Client: The target is the autoinducer 2-degrading protein LsrG, with this sequence: MYVVTVTFDVKGAFYDAFLRLVKKNASLSKEETGCRQFDVCTDNANNQVFLYEKYDSRQAFEHHLVTAHFFSFEQACIGKLDNKKVQCFEEIWPLQEE

The starting binder is an antibody Fv: VH: EVQLVQSGAEVKKPGSSVKVSCKASGGTFSKYAFSWVRQAPGQGLEWMGVILIDFDVTNYAQKFQGRVTITADESTSTAYMELSSLRSEDTAVYYCARTKSSDIWINFGYWGQGTLVTVSS VL: NFMLTQPHSVSESPGKTVTISCTRSSGDIGFGFVQWYQQRPGSAPTTVIYENNKRPSGVPDRFSGSIDSSSNSASLTISGLKTEDEADYYCQSYDRSVKSPVFGGGTKLTVL

Where do they meet?

Consultant: At a mostly helical patch of the target. Heavy-chain loops surround target V66, A68 and F71, while the light chain reaches target R58, E62, H63 and E74. Numbering is sequential along each chain, not by an antibody scheme. All structures and binding effects here are computed, not measured.

Client: The first trial is light-chain F33L. What happens?

Consultant: The phenylalanine rests against target Q59, E62 and H63. The swap is predicted to impair binding and is dropped. Leucine touches the same residues, so its contacts do not readily explain the result.

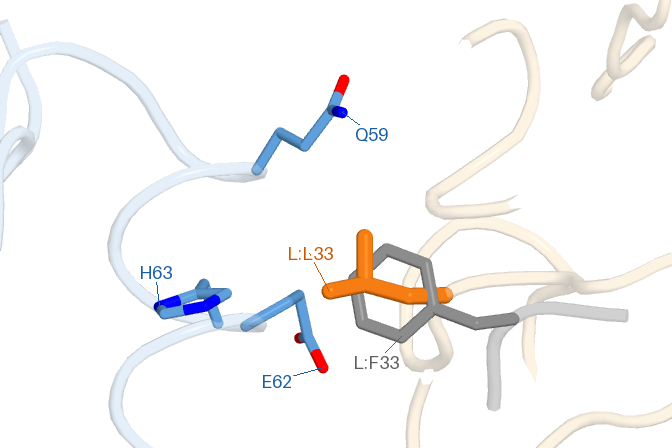
Light-chain F33L, with the old side chain in gray, the new one in orange, and target Q59, E62 and H63 in blue. These views use one predicted model apiece and draw its polar contacts as dashes; the text follows the consensus of the predictions, so the two can differ.

Client: What about light-chain E51Y, where the glutamate hydrogen-bonds to target H63?

Consultant: It is predicted to be neutral, so glutamate stays. Tyrosine also hydrogen-bonds to that histidine and lies against it, which suggests the contact does not need a negative charge.

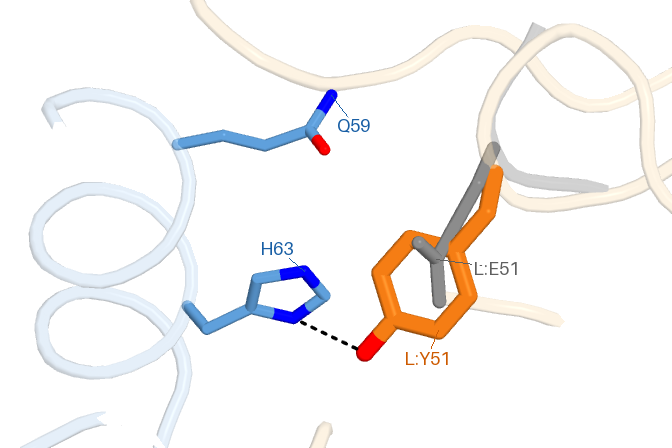
Light-chain E51Y beside target Q59 and H63.

Client: Heavy-chain F55 contacts target A68, H69 and S72. How does F55L fare?

Consultant: This swap is predicted to be deleterious and is not kept. Leucine retains target A68 and S72 but loses H69, probably because it spans less surface than the ring.

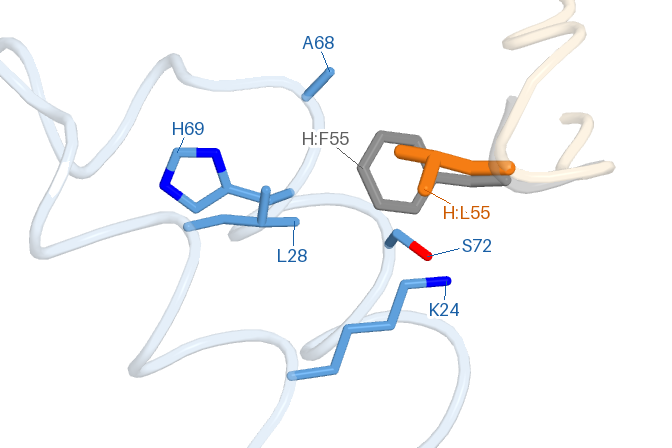
Heavy-chain F55L with target K24, L28, A68, H69 and S72.

Client: Suppose heavy-chain S102G comes with light-chain F31H?

Consultant: The serine only grazes target A68, and the phenylalanine lies against target R58 and E62. Binding is predicted to change little, so the starting design stands. Glycine remains peripheral, while histidine hydrogen-bonds to target R58 and loses E62, perhaps an even trade.

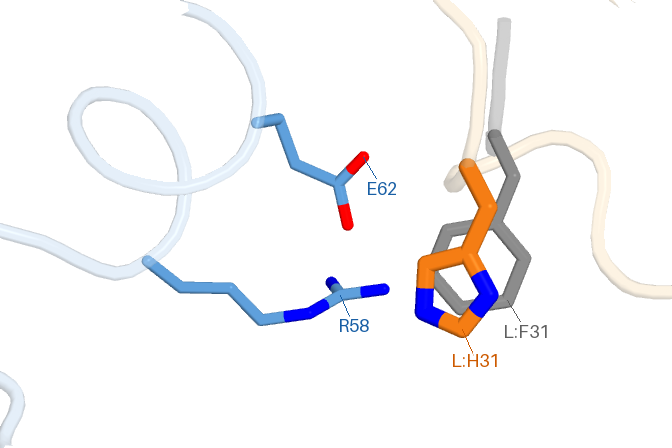
Light-chain F31H near target R58 and E62.

Client: Light-chain K99 touches target F71 and forms a salt bridge with target E74. What does K99R do?

Consultant: It is predicted to improve binding, giving the best design so far. Arginine keeps those contacts and adds hydrogen bonds to target Q75 and the backbone of target F71. The heavy-chain T58 backbone also gains a hydrogen bond to target Q75. The charge is unchanged, so the benefit likely comes from arginine's longer reach and its broad, donor-rich guanidinium group.

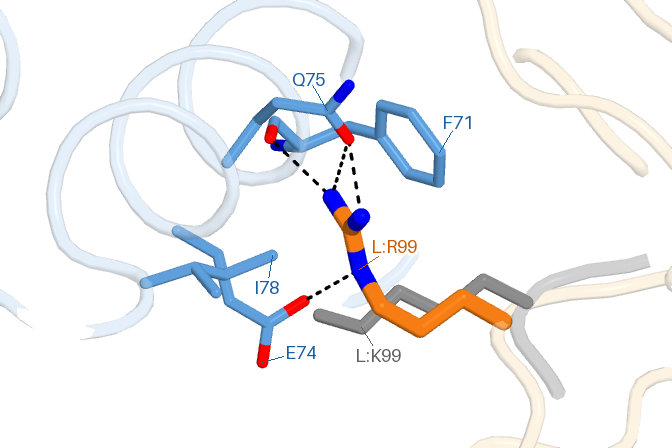
Light-chain K99R with target F71, E74, Q75 and I78.

Client: With that arginine engaging target F71, E74 and Q75, what follows from light-chain R99I?

Consultant: Isoleucine is predicted to impair binding, so arginine stays. Of those partners, only target F71 remains. A short, branched hydrocarbon apparently cannot reach the polar pair.

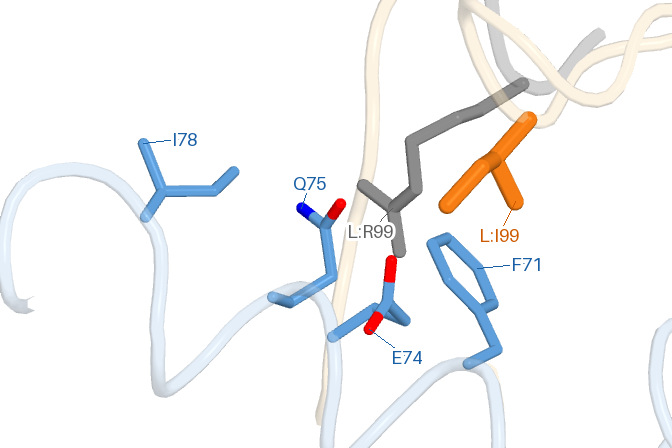
Light-chain R99I with target F71, E74, Q75 and I78.

Client: Heavy-chain I106 sits against target V66. And I106V?

Consultant: No real change in binding is predicted, and isoleucine is retained. Valine makes the same contact, so the extra carbon seems to add little.

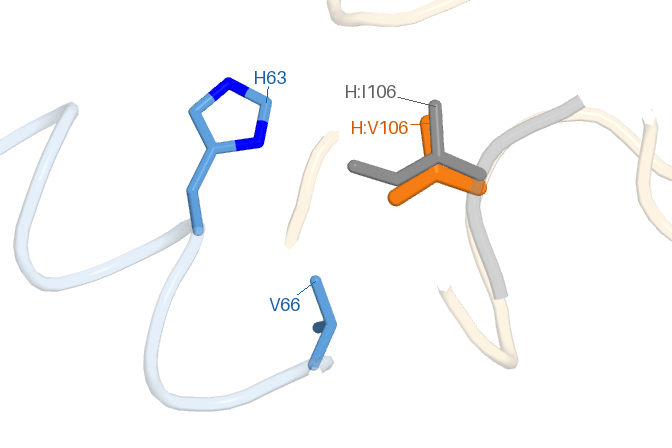
Heavy-chain I106V near target H63 and V66.

Client: The next trial combines heavy-chain V57G with light-chain F31L and R99K.

Consultant: Beforehand, the valine contacts target F71, S72 and Q75, the phenylalanine target E62, and the arginine target F71, E74 and Q75. The combination is predicted to impair binding severely and is discarded. Glycine makes no lasting contact, leucine touches target R58 and E62, and lysine keeps the salt bridge without arginine's added hydrogen bonds. Losses around target F71 and Q75 probably add up, though the blame cannot be apportioned.

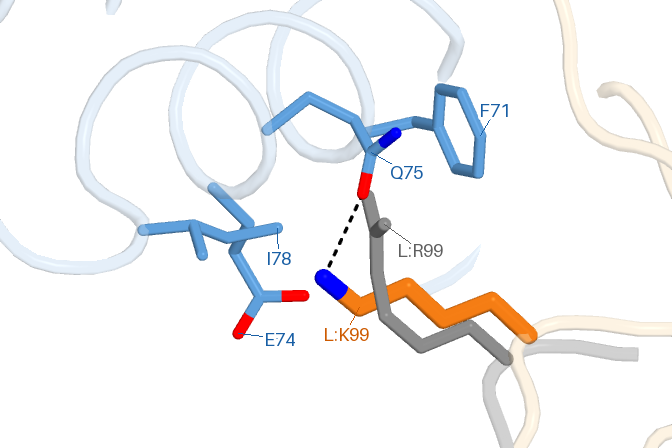
Light-chain R99K with target F71, E74, Q75 and I78.

Client: How does light-chain R99L compare with arginine's hold on target F71, E74 and Q75?

Consultant: It is predicted to be deleterious, and arginine again stays. Leucine touches only target F71, and the bond from heavy-chain T58 to target Q75 disappears. As with isoleucine, leaving target E74 and Q75 is the likely cost.

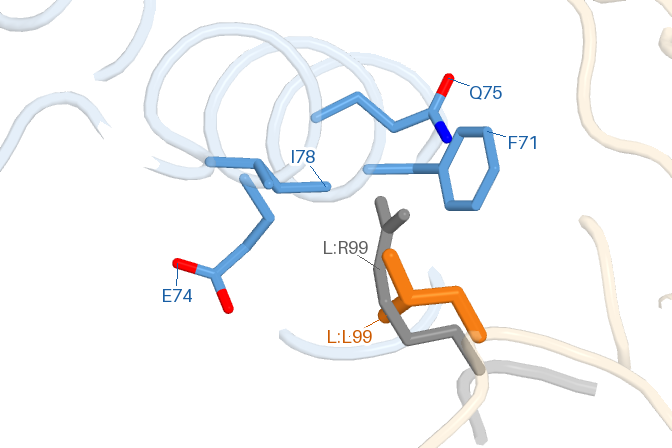
Light-chain R99L with target F71, E74, Q75 and I78.

Client: What of heavy-chain V57T together with light-chain F33L?

Consultant: The valine lies against target F71, S72 and Q75, and the phenylalanine against target Q59, E62 and H63. The pair is predicted to be beneficial, and both swaps enter the best design so far. Threonine, similar to valine in shape, keeps its contacts and adds a hydrogen bond to target S72. Leucine only skims target Q59 and H63. Since light-chain F33L alone was unfavorable earlier, threonine is the likelier source of the gain, although it is not tested alone.

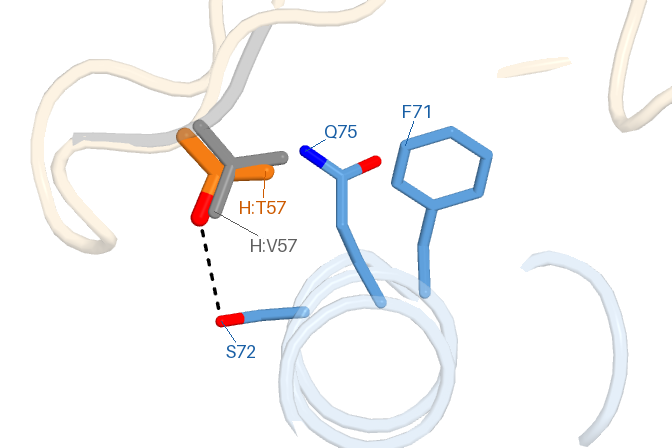
Heavy-chain V57T with target F71, S72 and Q75.

Client: Heavy-chain L52 touches target A68 and F71, and heavy-chain F55 now touches target L28, A68, H69 and S72. What about L52H with F55Y?

Consultant: Together they are predicted to impair binding, so neither is kept. Histidine retains leucine's partners, tyrosine loses target L28, and backbone hydrogen bonds rearrange along the third heavy-chain loop. Light-chain D28 gains a salt bridge to target R58. Added polarity may suit this largely nonpolar patch poorly, but neither swap is isolated.

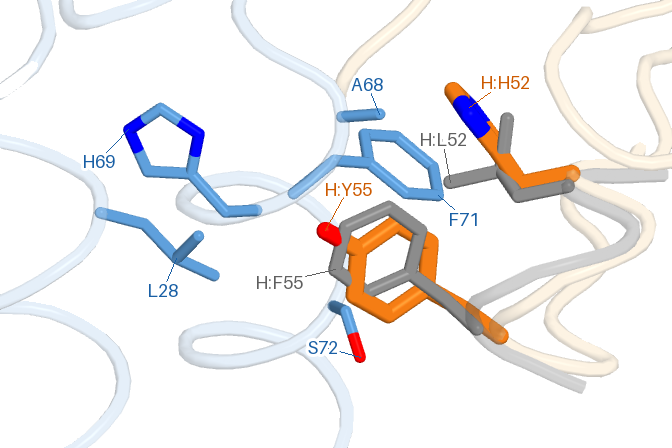
Heavy-chain L52H and F55Y with target L28, A68, H69, F71 and S72.

Client: And heavy-chain N59D with light-chain E51R?

Consultant: The asparagine touches target F71, and the glutamate here hydrogen-bonds to target Q59 and H63. This trial is predicted to be deleterious and is set aside. Aspartate gains a hydrogen bond to target Q75, but light-chain R99 no longer lies against that residue. The new arginine bonds only to target H63, and heavy-chain I106 loses target V66. Either charge change could be unsettling its neighbors.

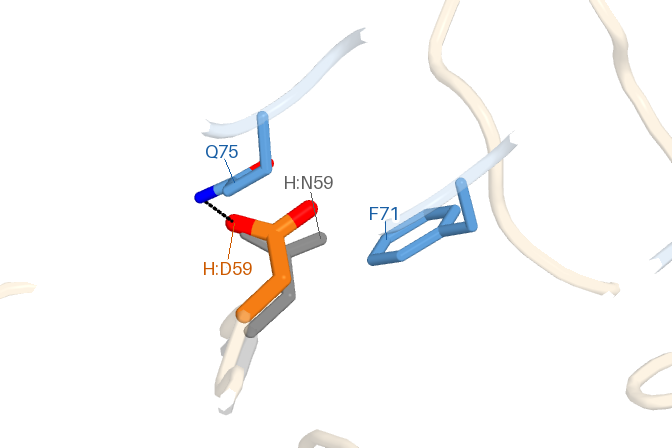
Heavy-chain N59D beside target F71 and Q75.

Client: Light-chain F31 currently leans on target R58. Does F31T matter?

Consultant: It is predicted to be neutral, and phenylalanine remains. Threonine hardly reaches target R58 or E62, suggesting that this edge of the site contributes little.

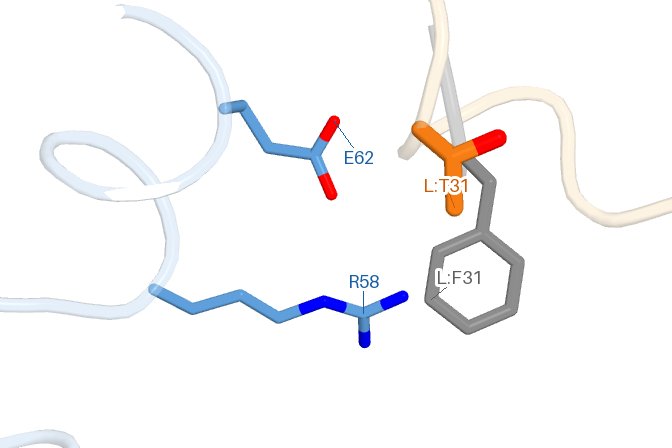
Light-chain F31T near target R58 and E62.

Client: How about heavy-chain S102K, D103E and N107V at once?

Consultant: The serine brushes target H63, V66 and T67, the aspartate hydrogen-bonds to target H63, and the asparagine has no stable contact. The set is predicted to improve binding, and all three join the best design so far. Glutamate rests on target T67 and forms a backbone-to-backbone hydrogen bond with target A68, replacing the one from heavy-chain S101. The backbone bond to target V66 likewise passes from heavy-chain I104 to W105. Lysine only grazes target A68, and valine has no stable contact. The loop seems to settle into a better register, but no single swap can take the credit.

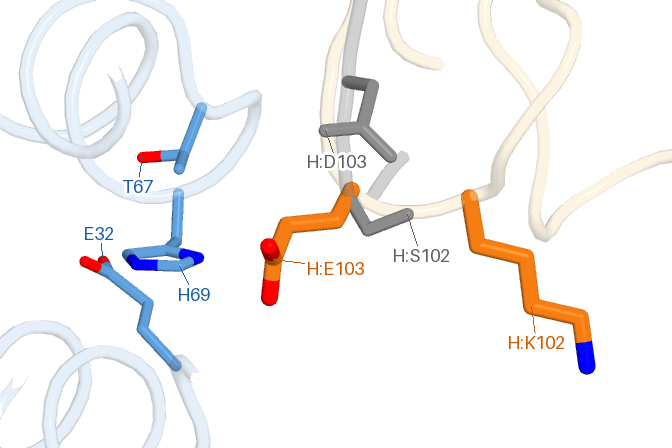
Heavy-chain D103E and S102K, with the old binder laid onto the new pose, near target E32, T67 and H69.

Client: Besides that backbone bond, heavy-chain W105 touches target F71, while light-chain E51 hydrogen-bonds to target H63. What do heavy-chain W105L and light-chain E51L do?

Consultant: Binding is predicted to stay about the same, so neither is adopted. The heavy-chain leucine keeps the backbone bond and contacts target V66, T67 and F71. The light-chain leucine scarcely meets target H63. Both swaps may be tolerated, or new packing may offset the lost hydrogen bond.

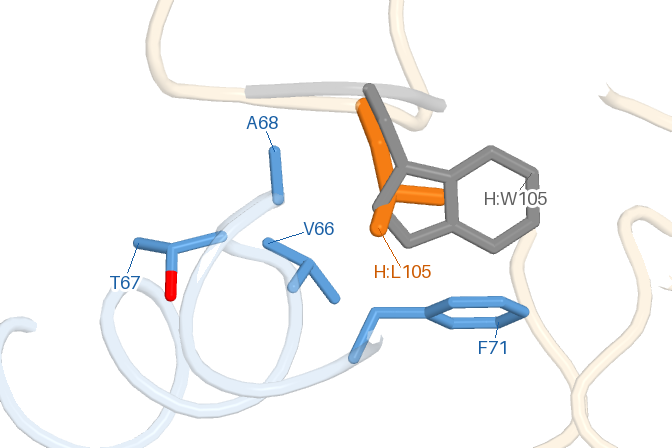
Heavy-chain W105L with target V66, T67, A68 and F71.

Client: What happens with heavy-chain N59F plus light-chain R99Y?

Consultant: Both old residues touch target F71, and the arginine also bonds to target E74 and Q75. The pair is predicted to be neutral and is not carried forward. Tyrosine loses the salt bridge and hydrogen bonds but, unlike isoleucine or leucine, still reaches target E74 as well as F71. Phenylalanine covers target F71 and Q75. Aromatic packing across the same patch may compensate for the polar bonds.

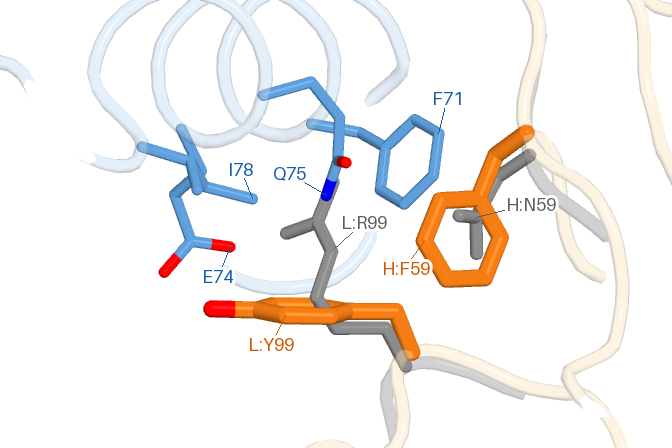
Light-chain R99Y and heavy-chain N59F with target F71, E74, Q75 and I78.

Client: In the rearranged loop, heavy-chain I106 still meets target V66. How does I106V fare here?

Consultant: Again it is predicted to leave binding essentially unchanged, and isoleucine stays. Valine preserves the contact, so either branched side chain appears adequate.

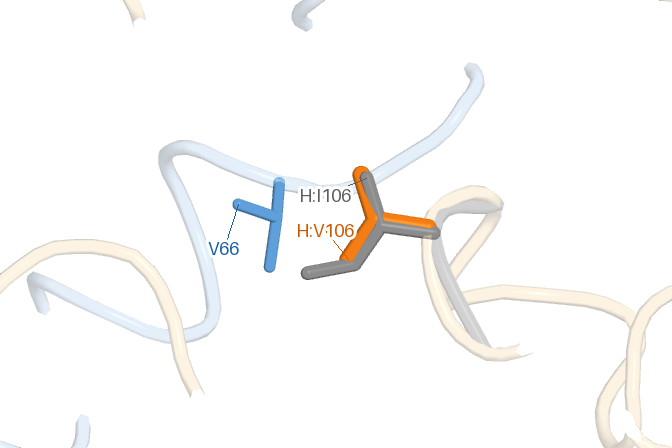
Heavy-chain I106V beside target V66.

Client: Which design is best overall?

Consultant: The one carrying heavy-chain V57T, S102K, D103E and N107V with light-chain F33L and K99R. It is predicted to bind far better than the start, and its interface is modelled with confidence.

Its sequence is: VH: EVQLVQSGAEVKKPGSSVKVSCKASGGTFSKYAFSWVRQAPGQGLEWMGVILIDFDTTNYAQKFQGRVTITADESTSTAYMELSSLRSEDTAVYYCARTKSKEIWIVFGYWGQGTLVTVSS VL: NFMLTQPHSVSESPGKTVTISCTRSSGDIGFGLVQWYQQRPGSAPTTVIYENNKRPSGVPDRFSGSIDSSSNSASLTISGLKTEDEADYYCQSYDRSVRSPVFGGGTKLTVL

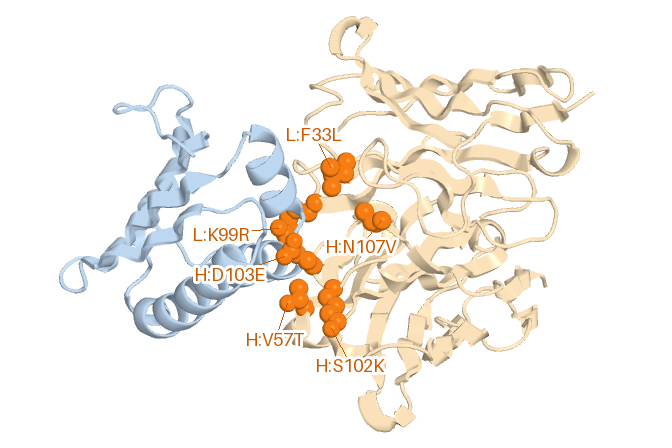
The whole final complex, with the target in pale blue, the binder in pale orange, and side chains that differ from the start as orange spheres.

Client: So what does this target want from a binder?

Consultant: The predictions favor covering target F71 while engaging its polar neighbors S72, E74 and Q75. Arginine at light-chain 99 does this with long reach and hydrogen bonds, and threonine at heavy-chain 57 with a compact shape and a hydroxyl. Light-chain R96 also forms a salt bridge with target E74, though its importance is untested. Around target A68, the predictions favor nonpolar side chains, with leucine at heavy-chain 52 and phenylalanine at heavy-chain 55.

They also favor a third heavy-chain loop whose backbone pairs with target V66 and A68, with hydrophobic residues at heavy-chain 104 to 106. Light-chain 31 is permissive, light-chain 51 accepts glutamate or tyrosine, and heavy-chain 106 accepts isoleucine or valine.

They disfavor aliphatic residues at light-chain 99, leucine at heavy-chain 55, and light-chain F33L on its own. On the weaker evidence of combined swaps, they also argue against glycine at heavy-chain 57, more polar rings at heavy-chain 52 and 55, and pairing aspartate at heavy-chain 59 with arginine at light-chain 51.